# Swap by Swap: A Nanobody Against Ribosomal Protein uL18

Trp43 is the residue to find first on this site: a broad aromatic side chain on a β-strand, with Phe45 just along the chain. Around them lie the greasy strand residues Val28, Ile30 and Ile32, the polar Gln41 and Asn48, and, at one edge, the acidic Asp91 beside Gly93. The target is the large ribosomal subunit protein uL18 from *Mycoplasmoides genitalium*, a protein family that helps anchor 5S rRNA in the ribosome.

Target sequence: MTRNDKRRIRHKRIVKKIRLTNLNNRVVLIVIKSLKNISVQAWDFSKNVVLTSSSSLQLKLKNGNKENAKLVGMDIATKLIKLNQKDVVFDTGGSKYHGRIAALAEGARAKGLNF

The binder is a nanobody, a single antibody domain that reaches its target mainly through three loops, CDR1, CDR2 and CDR3. Residues are numbered sequentially along each chain.

Starting nanobody: QVQLVESGGGLVQAGGSLRLSCAASGFTGSIITMGWYRQAPGKEREFVAAIIVISGRTYYADSVKGRFTISRDNAKNTVYLQMNSLKPEDTAVYYCAVTEINPSDLTPSPPYWGQGTQVTVSS

In silico complex, binder last:
């Protein structure tokens, strides 16, 4: 067994273990909005880490209105798909599923996130 | 300066209860998550519970669901962990973790960690 074979076997085992754990602790999308901007963070609480994030500021958008919120949703989804994270929990902050939050969610679903 | 002050640890018999507290101060941004992690000797630190500040939504490790409850006091930026029906396998150092958002670019901070409080559950 070569050194590359041993490395590949360890990697496959680690990836399988991470995937089994993620069935119980899905990535959580936390939406944070202000008067001028909107942002979203993809949390993995099992590791206390933000896997990725997006915002109207990061995308250099003028504001965080509904149209731009959709772009933020599309961006976070594109980034998460690259990380093989398709199934997420969407946290609305206790707010109604409406307006800018609904637009962000629409963008995220359009780019392949399931929630 | 950022400070996390943990308290409430101690020795308790199996089946007993403890309540942990973590007071957070010195943050310049908004706190977005607060949580508890634990580390038993010779093991990796593991997730116990978290609360999302803006929604109040809580998440638990499967091993503690139904026994532990995370909560917070908005007025004091304090997070609690009520631990009921304690088992010897709950023995660990419990760490408070807090993340704030950076107001300039809306990115989360790296997590802040407390010093830990020891919980020992005797059989």
């Amino acid at each position: 067994m070569t050194r590359n074979d041993k490395r590949r076997i360890r990697h496959k085992r680690i990836v399988k273990k991470i995937r089994l754990t993620n069935l119980n602790n899905r990535v959580v999308l936390i939406v944070i909005k202000s008067l001028k901007n909107i942002s979203v963070q993809a949390w993995d609480f099992s590791k206390n880490v933000v896997l990725t994030s997006s915002s109207s500021l990061q995308l250099k958008l003028k504001n965080g209105n509904k149209e731009n919120a959709k772009l933020v949703g599309m961006d976070i989804a594109t980034k998460l798909i690259k990380l093989n994270q398709k199934d997420v929990v969407f946290d609305t902050g206790g707010s109604k599923y409406h307006g800018r939050i609904a637009a962000l969610a629409e963008g995220a679903r359009a780019k392949g996130l399931n929630f | 300066q950022v400070q996390l002050v943990e308290s409430g640890g101690g020795l308790v018999q199996a089946g007993g209860s403890l309540r942990l507290s973590c007071a957070a101060s010195g943050f310049t941004g908004s706190i977005i998550t607060m949580g508890w992690y634990r580390q038993a000797p010779g093991k990796e630190r593991e997730f116990v519970a978290a609360i999302i500040v803006i929604s109040g939504r809580t998440y638990y490790a499967d091993s503690v669901k139904g026994r532990f409850t995370i909560s917070r006091d908005n007025a004091k930026n304090t997070v609690y962990l009520q631990m009921n029906s304690l088992k010897p396998e709950d023995t660990a150092v419990y760490y408070c973790a807090v993340t704030e958002i950076n107001p300039s670019d809306l990115t989360p901070s790296p997590p802040y960690w407390g010093q830990g409080t020891q919980v020992t559950v005797s059989s």

In the starting model, Thr33 (CDR1) and Thr99 (CDR3) touched Trp43. Ala50, Ile52 and Tyr59 (CDR2) gathered around Phe45, while Ile101, Leu106 and Pro108 (CDR3) covered the strands beyond. Everything below, structures and outcomes alike, was computed from predicted complexes and their interfaces, not measured at the bench. Each candidate altered the running best, which at first was this starting design.

## Candidate 1: I52V + P108S

This pair of swaps, one in CDR2 and one in CDR3, outperformed the starting design in silico and became the running best. Ile52 had touched the target's Ile30, Phe45 and Asp91; the smaller Val52 kept only Ile30. Pro108 had packed against Gln41 and Val50, where Ser108 made only marginal contact. Elsewhere, Tyr59 gained a hydrogen bond to Asp91, which may have outweighed the lost packing. The two swaps cannot be credited separately.

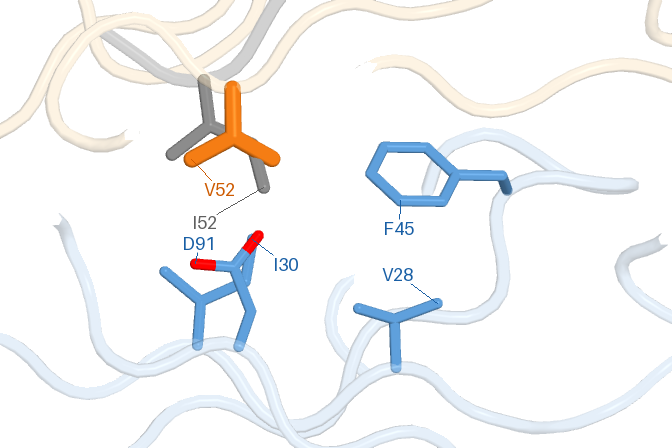
I52V, with Val52 in orange over the old Ile52 in gray, beside the target's Val28, Ile30, Phe45 and Asp91 in blue. Here and below, any dashes link polar atoms that lie close in one sampled model; the text goes by what most predictions agree on, which may be fewer bonds.

## Candidate 2: T33S + S108P

With a CDR1 swap and a return to proline in CDR3, this candidate was predicted to bind more weakly, so the running best stood. Ser33 still met Trp43 but lost Phe45. Pro108 recovered its packing on Gln41 and Val50, and Val52 picked up Phe45, yet these gains did not rescue the prediction. Serine lacks threonine's methyl group, a small loss of greasy surface that may have mattered beside two aromatic residues.

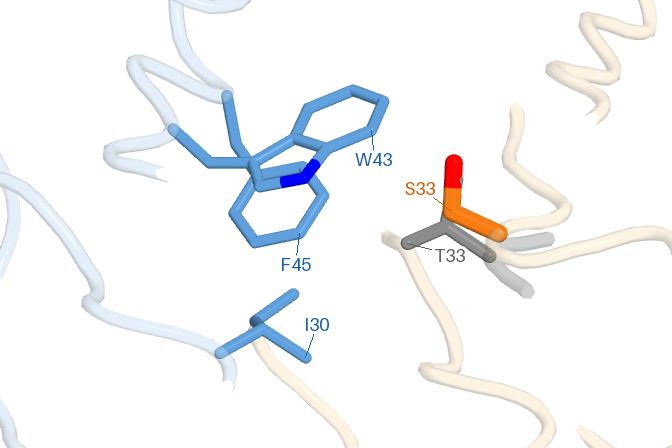
T33S beside the target's Ile30, Trp43 and Phe45.

## Candidate 3: I101G + L106I

Both swaps fell in CDR3, and the predicted loss was large; the running best was kept. Ile101 had packed on the target's Ile32, and Leu106 on Ser39. The model could not place the variant reliably, so there are no new contacts to compare. Glycine has no side chain to offer Ile32, which is a likely contributor, though the leucine-to-isoleucine change came with it.

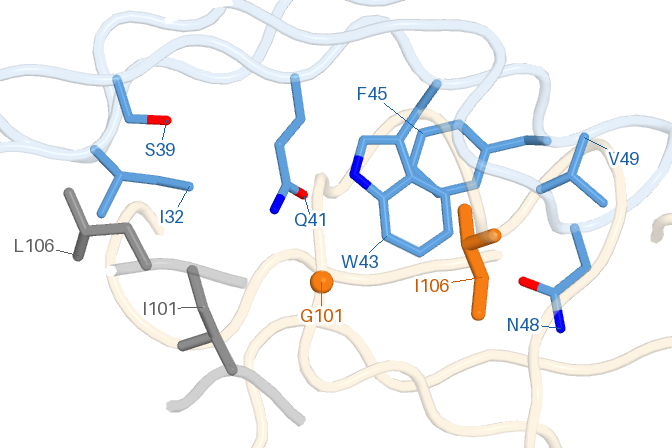
I101G and L106I, laid onto the earlier design's pose, near the target's Ile32, Ser39, Gln41, Trp43, Phe45, Asn48 and Val49.

## Candidate 4: I32W + Y59G

Predicted binding was far weaker with this CDR1 and CDR2 pair, and it was set aside. Trp32 kept the contact with the target's Ile32 and added packing and a hydrogen bond to Gln41. Gly59, however, merely grazed Phe45, losing Val28 and the hydrogen bond to Asp91. The whole nanobody also shifted: Tyr37 in the framework lost its hydrogen bond to the backbone of Phe45, while Phe47 found Lys47 and Asn48. Removing tyrosine's large, polar-tipped side chain may have cost more than tryptophan supplied, but the pairing leaves that open.

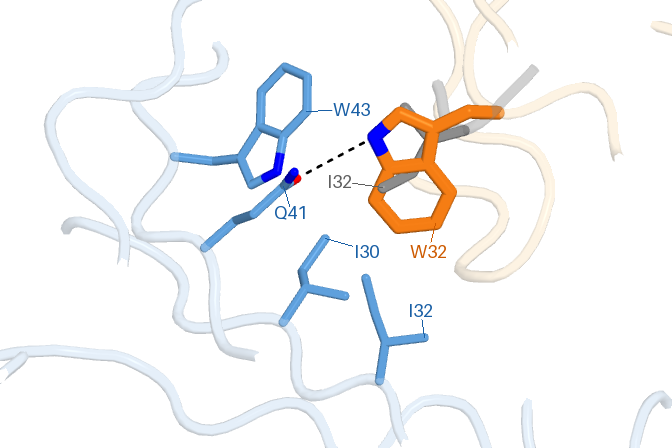
I32W beside the target's Ile30, Ile32, Gln41 and Trp43.

## Candidate 5: Y59H + L106Y

This CDR2 and CDR3 combination was predicted to diminish binding severely and went no further. His59 still packed on Val28 and Phe45 but lost the hydrogen bond to Asp91. Tyr106 looked busier than Leu106 had: it touched Ile32, Ser39 and Leu57, bonded to Ser34, and its backbone bonded to Gln41. The contact list therefore does not account for so large a drop; the missing Asp91 bond is one possible factor.

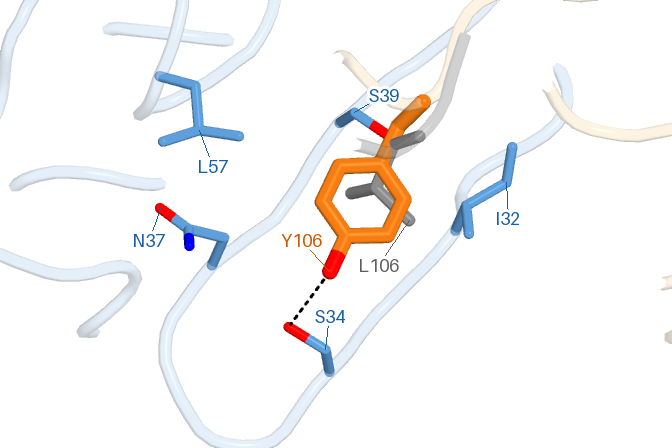
L106Y beside the target's Ile32, Ser34, Asn37, Ser39 and Leu57.

## Candidate 6: I54L + I101L

Two isoleucines, one in CDR2 and one in CDR3, became leucines, and the result was a predicted gain that set a new running best. Leu54 still sat on Gly93, and Leu101 still covered the target's Ile32. Nearby, Leu106 added Asn37 and a hydrogen bond from its backbone to Ser39, while the nanobody's own Ile32 slipped to marginal contact. Leucine matches isoleucine in size and greasiness, so the inference is that a subtle change of shape helped; which swap mattered is unknown.

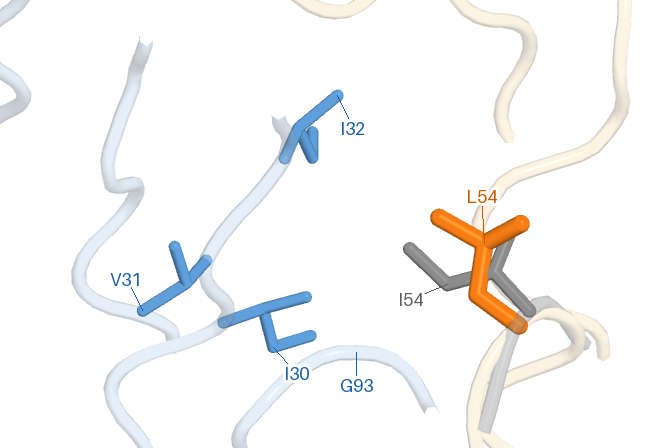
I54L beside the target's Ile30, Val31, Ile32 and Gly93.

## Candidate 7: T107F

This lone CDR3 swap underperformed in silico by a wide margin, leaving the running best in place. Thr107 had only skimmed Gln41, whereas Phe107 packed on Gln58. Next door, Leu106 lost both Asn37 and its backbone hydrogen bond to Ser39. A bulky aromatic side chain here probably disturbed its more useful neighbor.

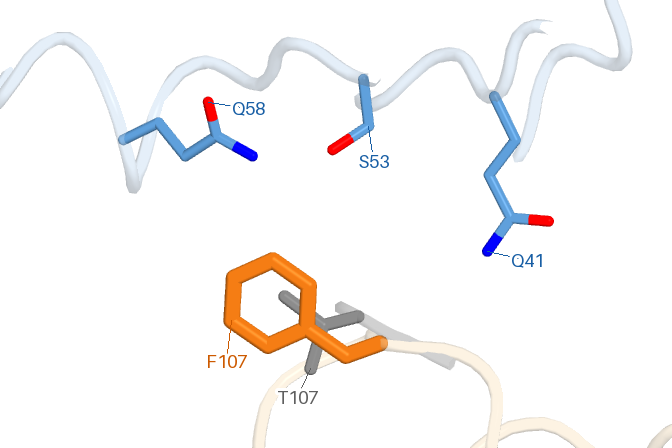
T107F beside the target's Gln41, Ser53 and Gln58.

## Candidate 8: A50Y + A97N

A much weaker complex was predicted when these two alanines, in CDR2 and CDR3, were enlarged, and neither change was retained. Ala50 had packed on Phe45, and Ala97 had lain close to Asn48 without much contact. The variant's position could not be modelled with confidence. Both replacements are larger, so crowding is a reasonable guess, but the pair does not show where.

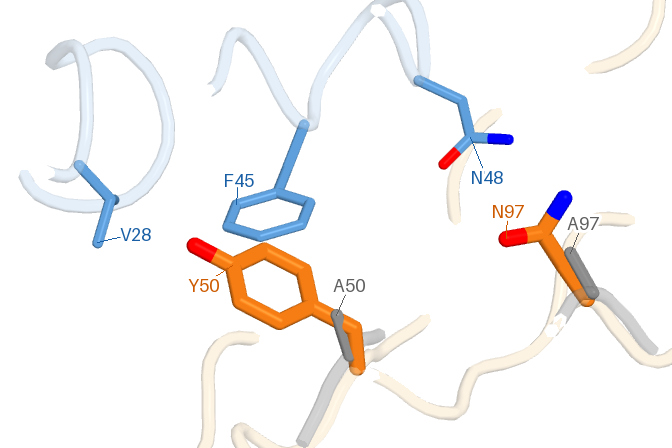
A50Y and A97N beside the target's Val28, Phe45 and Asn48.

## Candidate 9: V52F + Y59A

For this CDR2 pair the predicted loss was again large, and the running best survived. Phe52 reached Val28, Ile30, Phe45 and Asp91, more than Val52 had. Ala59 gave up Val28, Phe45 and the Asp91 hydrogen bond, keeping only a faint touch on Asn24. Arg57 formed a salt bridge with Asp91 but no longer bonded to the backbone of Phe90, and Tyr37 lost its bond to Asn48. Alanine is too small to do tyrosine's work, which may explain much of the drop.

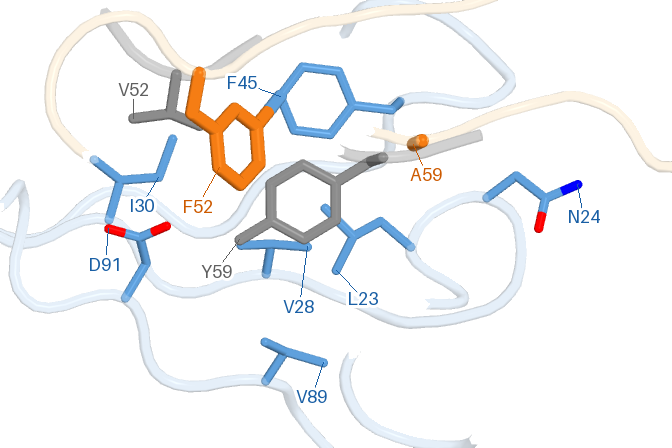
V52F and Y59A beside the target's Leu23, Asn24, Val28, Ile30, Phe45, Val89 and Asp91.

## Candidate 10: L101S + S108G

Shrinking both CDR3 side chains was predicted to weaken binding greatly, so the design was not adopted. Leu101 had packed on the target's Ile32; Ser101 held no lasting contact. Gly108 stayed loosely near Gln41 and Val50, as Ser108 had, and Leu106 lost Asn37. A small polar serine is a poor stand-in for leucine against isoleucine, the likeliest reading of a paired result.

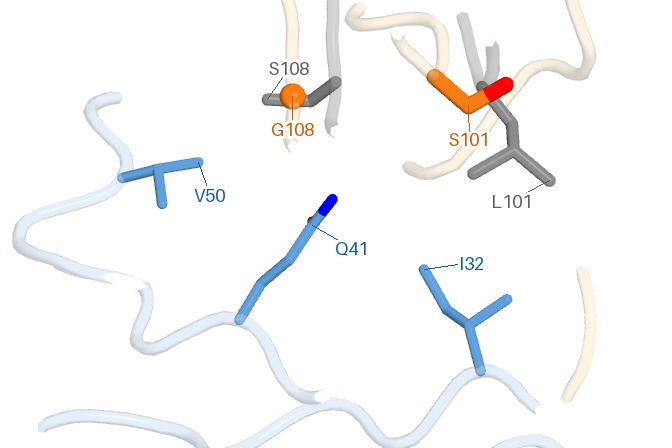
L101S and S108G beside the target's Ile32, Gln41 and Val50.

## Candidate 11: T33S + S104A

With one swap in CDR1 and one in CDR3, predicted binding was weaker, and the running best remained. This time Ser33 kept Phe45 and lost Trp43. Ala104 dropped a marginal contact with Leu57, and the backbone of Leu106 lost its hydrogen bond to Ser39. Threonine's missing methyl group may again have contributed, though Ser104 changed too.

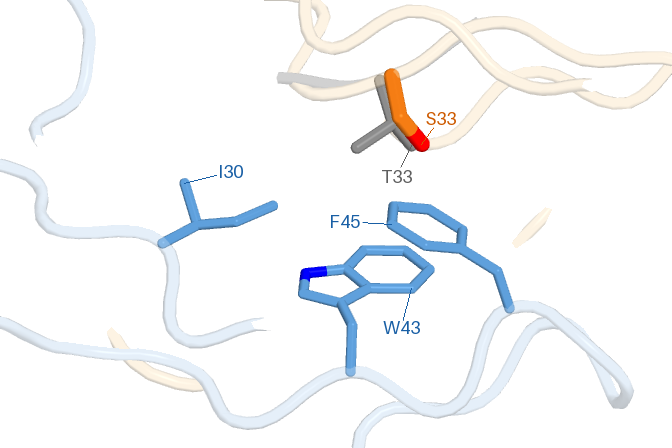
T33S beside the target's Ile30, Trp43 and Phe45.

## Candidate 12: R57E + T107Y

This CDR2 and CDR3 pair was predicted to bind far more weakly and was dropped. Arg57 had made a hydrogen bond to the backbone of Phe90, and Thr107 had brushed Gln41. No trustworthy placement emerged for the variant. Glutamate reverses arginine's charge near the acidic Asp91, so repulsion is a plausible part of the story.

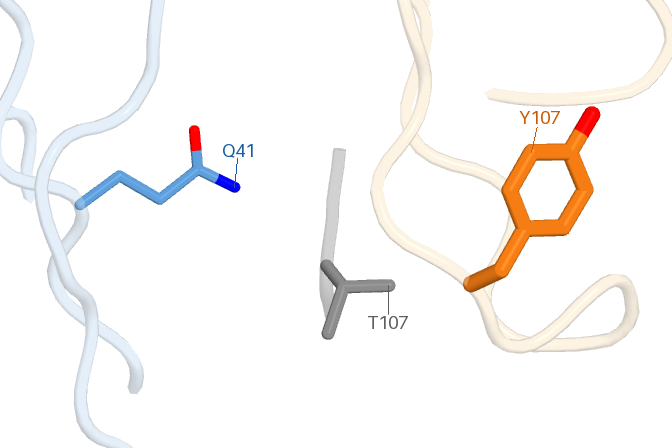
T107Y, laid onto the earlier design's pose, beside the target's Gln41.

## Candidate 13: D105P

This single CDR3 swap brought a predicted loss, plain rather than drastic, and the running best carried on. Asp105 had lain at the margin of Ser55 and Leu57; Pro105 kept no stable contact. Its neighbor Leu106 gained Leu57 but lost Asn37 and the backbone hydrogen bond to Ser39. Proline is rigid, and may have altered how the loop presented Leu106.

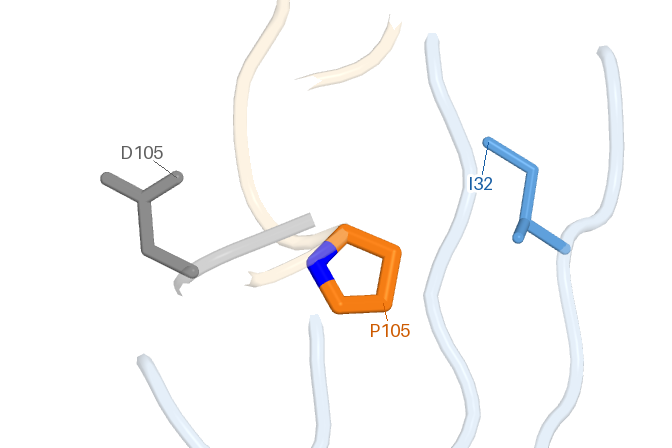
D105P, with the old binder laid onto the new pose, near the target's Ile32.

## Candidate 14: L54V + S55F

These adjacent CDR2 swaps underperformed heavily in silico and were discarded. Val54 lost Gly93. Phe55 packed on Asp91, Thr92 and Gly93 but could not keep Ser55's hydrogen bond to Asp91. Arg57 traded its bond to the Phe90 backbone for a salt bridge with Asp91, and Leu101 came away from the target's Ile32. Swapping a small polar side chain for a greasy one beside an acid may have been costly.

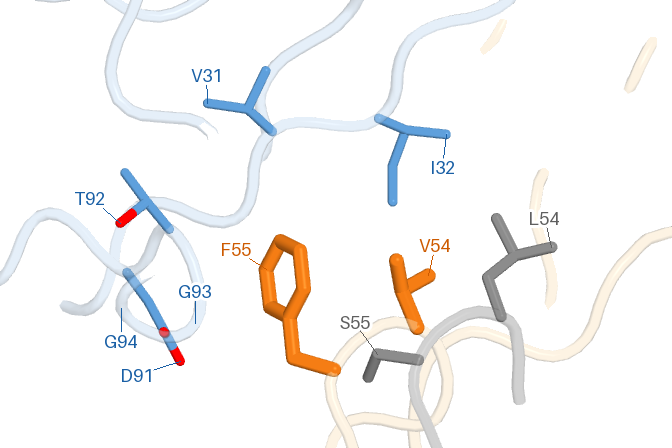
L54V and S55F beside the target's Val31, Ile32, Asp91, Thr92, Gly93 and Gly94.

## Candidate 15: Y59E + P111Q

A steep drop in predicted binding followed this CDR2 and CDR3 pair, and the running best was unchanged. Tyr59 had packed on Val28 and Phe45 and bonded to Asp91; Pro111 had packed on Asn48. The new complex had no dependable pose. Glutamate places a negative charge where a greasy patch meets the negative Asp91, a likely mismatch.

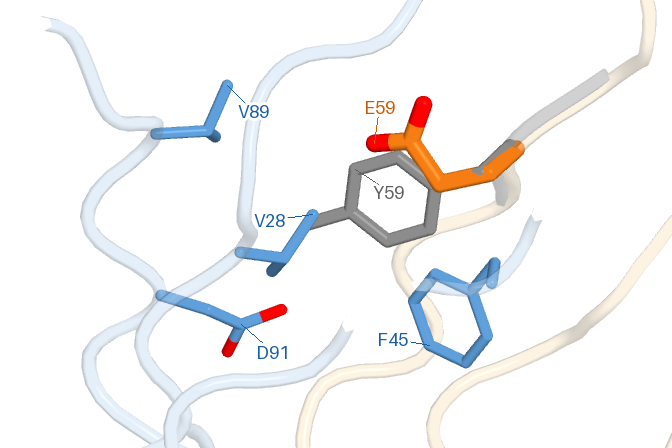
Y59E, laid onto the earlier design's pose, beside the target's Val28, Phe45, Val89 and Asp91.

## Candidate 16: D105N + L106K

Binding was predicted to be much weaker after these neighboring CDR3 swaps, which were not kept. Leu106 had touched Asn37 and Ser39, with a backbone hydrogen bond to Ser39; Lys106 held none of this. Asn105 also lost the slight contacts of Asp105. A charged lysine is a poor replacement for a greasy leucine, which may account for part of the loss.

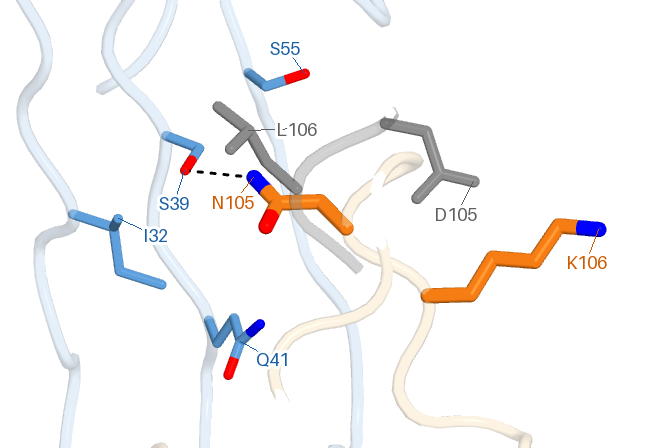
D105N and L106K, with the old binder laid onto the new pose, near the target's Ile32, Ser39, Gln41 and Ser55.

## Candidate 17: R57W + Y59W

Two tryptophans in CDR2 were predicted to diminish binding strongly, and the running best held. Trp57 packed on Asp91 but lost Arg57's hydrogen bond to the Phe90 backbone. Trp59 spread over Asn22, Val28, Phe45 and Val89 but lost the bond to Asp91. More surface was covered with fewer polar links, a trade that may have been unfavorable.

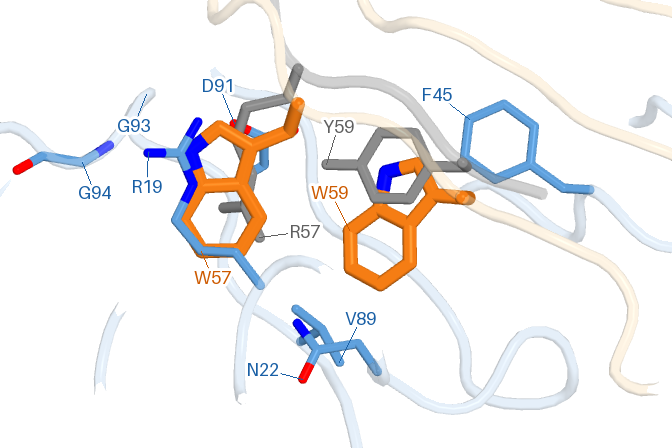
R57W and Y59W beside the target's Arg19, Asn22, Phe45, Val89, Asp91, Gly93 and Gly94.

## Candidate 18: L54Y

Predicted binding was weaker with this single CDR2 swap, so Leu54 stayed. Tyr54 left Gly93 and hovered near Val31, while Arg57 gained packing on Asp91. Tyrosine is larger and more polar than leucine, and probably did not fit the same spot.

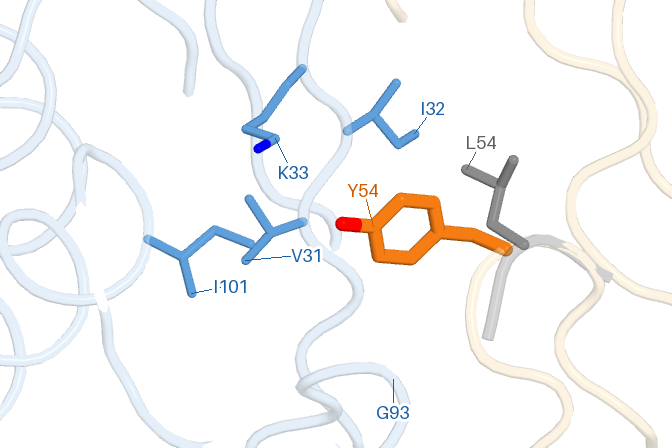
L54Y beside the target's Val31, Ile32, Lys33, Gly93 and Ile101.

## Candidate 19: I32F

This CDR1 swap, made alone, was predicted to boost binding and became the running best. The nanobody's Ile32 had scarcely met the target's Ile32 and Gln41. Phe32 packed on both, and on Ile30 and Trp43. Leu54 and Leu106 also reached the target's Ile32, and Ser108 gained a hydrogen bond to Gln41, although Leu106 lost its backbone bond to Ser39. A flat aromatic ring offers more greasy surface to this patch, the probable source of the gain.

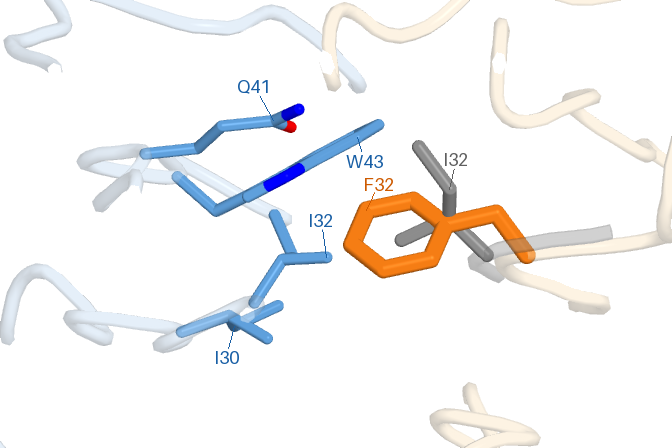
I32F beside the target's Ile30, Ile32, Gln41 and Trp43.

## What this target wants from a binder

The last candidate was the overall best, combining I32F, I52V, I54L, I101L and P108S, and was predicted to bind far more tightly than the starting design.

Final nanobody: QVQLVESGGGLVQAGGSLRLSCAASGFTGSIFTMGWYRQAPGKEREFVAAIVVLSGRTYYADSVKGRFTISRDNAKNTVYLQMNSLKPEDTAVYYCAVTELNPSDLTSSPPYWGQGTQVTVSS

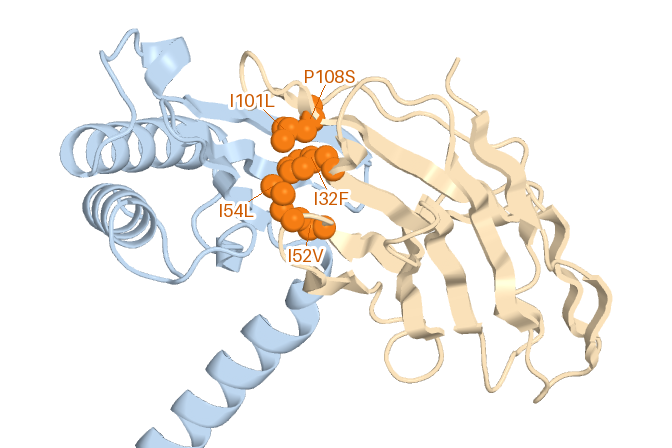
The whole final complex, with the target in pale blue, the nanobody in pale orange, and the side chains that differ from the start as orange spheres.

The predictions favor a greasy center with a few well-placed polar bonds around it. At position 32, phenylalanine is the clearest lesson, since it was tested alone: it spans Ile30, Ile32, Gln41 and Trp43. Tryptophan there failed only alongside Y59G, so it remains unjudged. Positions 101 and 106 appear to need greasy side chains of leucine's size; glycine, serine and lysine came with large losses, though always in pairs. Leucine also looks best at 54, where tyrosine alone was worse.

Tyr59 seems to matter through both its packing on Val28 and Phe45 and its hydrogen bond to Asp91. Glycine, histidine, alanine, glutamate and tryptophan all coincided with large losses, each beside another swap. Threonine at 33 and arginine at 57 are also worth keeping, with the same caution, as is a small serine at 55 that bonds to Asp91. Valine at 52 and serine at 108 arrived together in an improved design, so their separate value is unproven.

What to avoid is bulk at 107, where phenylalanine alone was harmful, proline at 105, and probably large side chains at 50. Negative charge near Asp91 is also a poor bet. Above all, more contacts did not guarantee a better prediction: several candidates touched more of the target and still fell behind.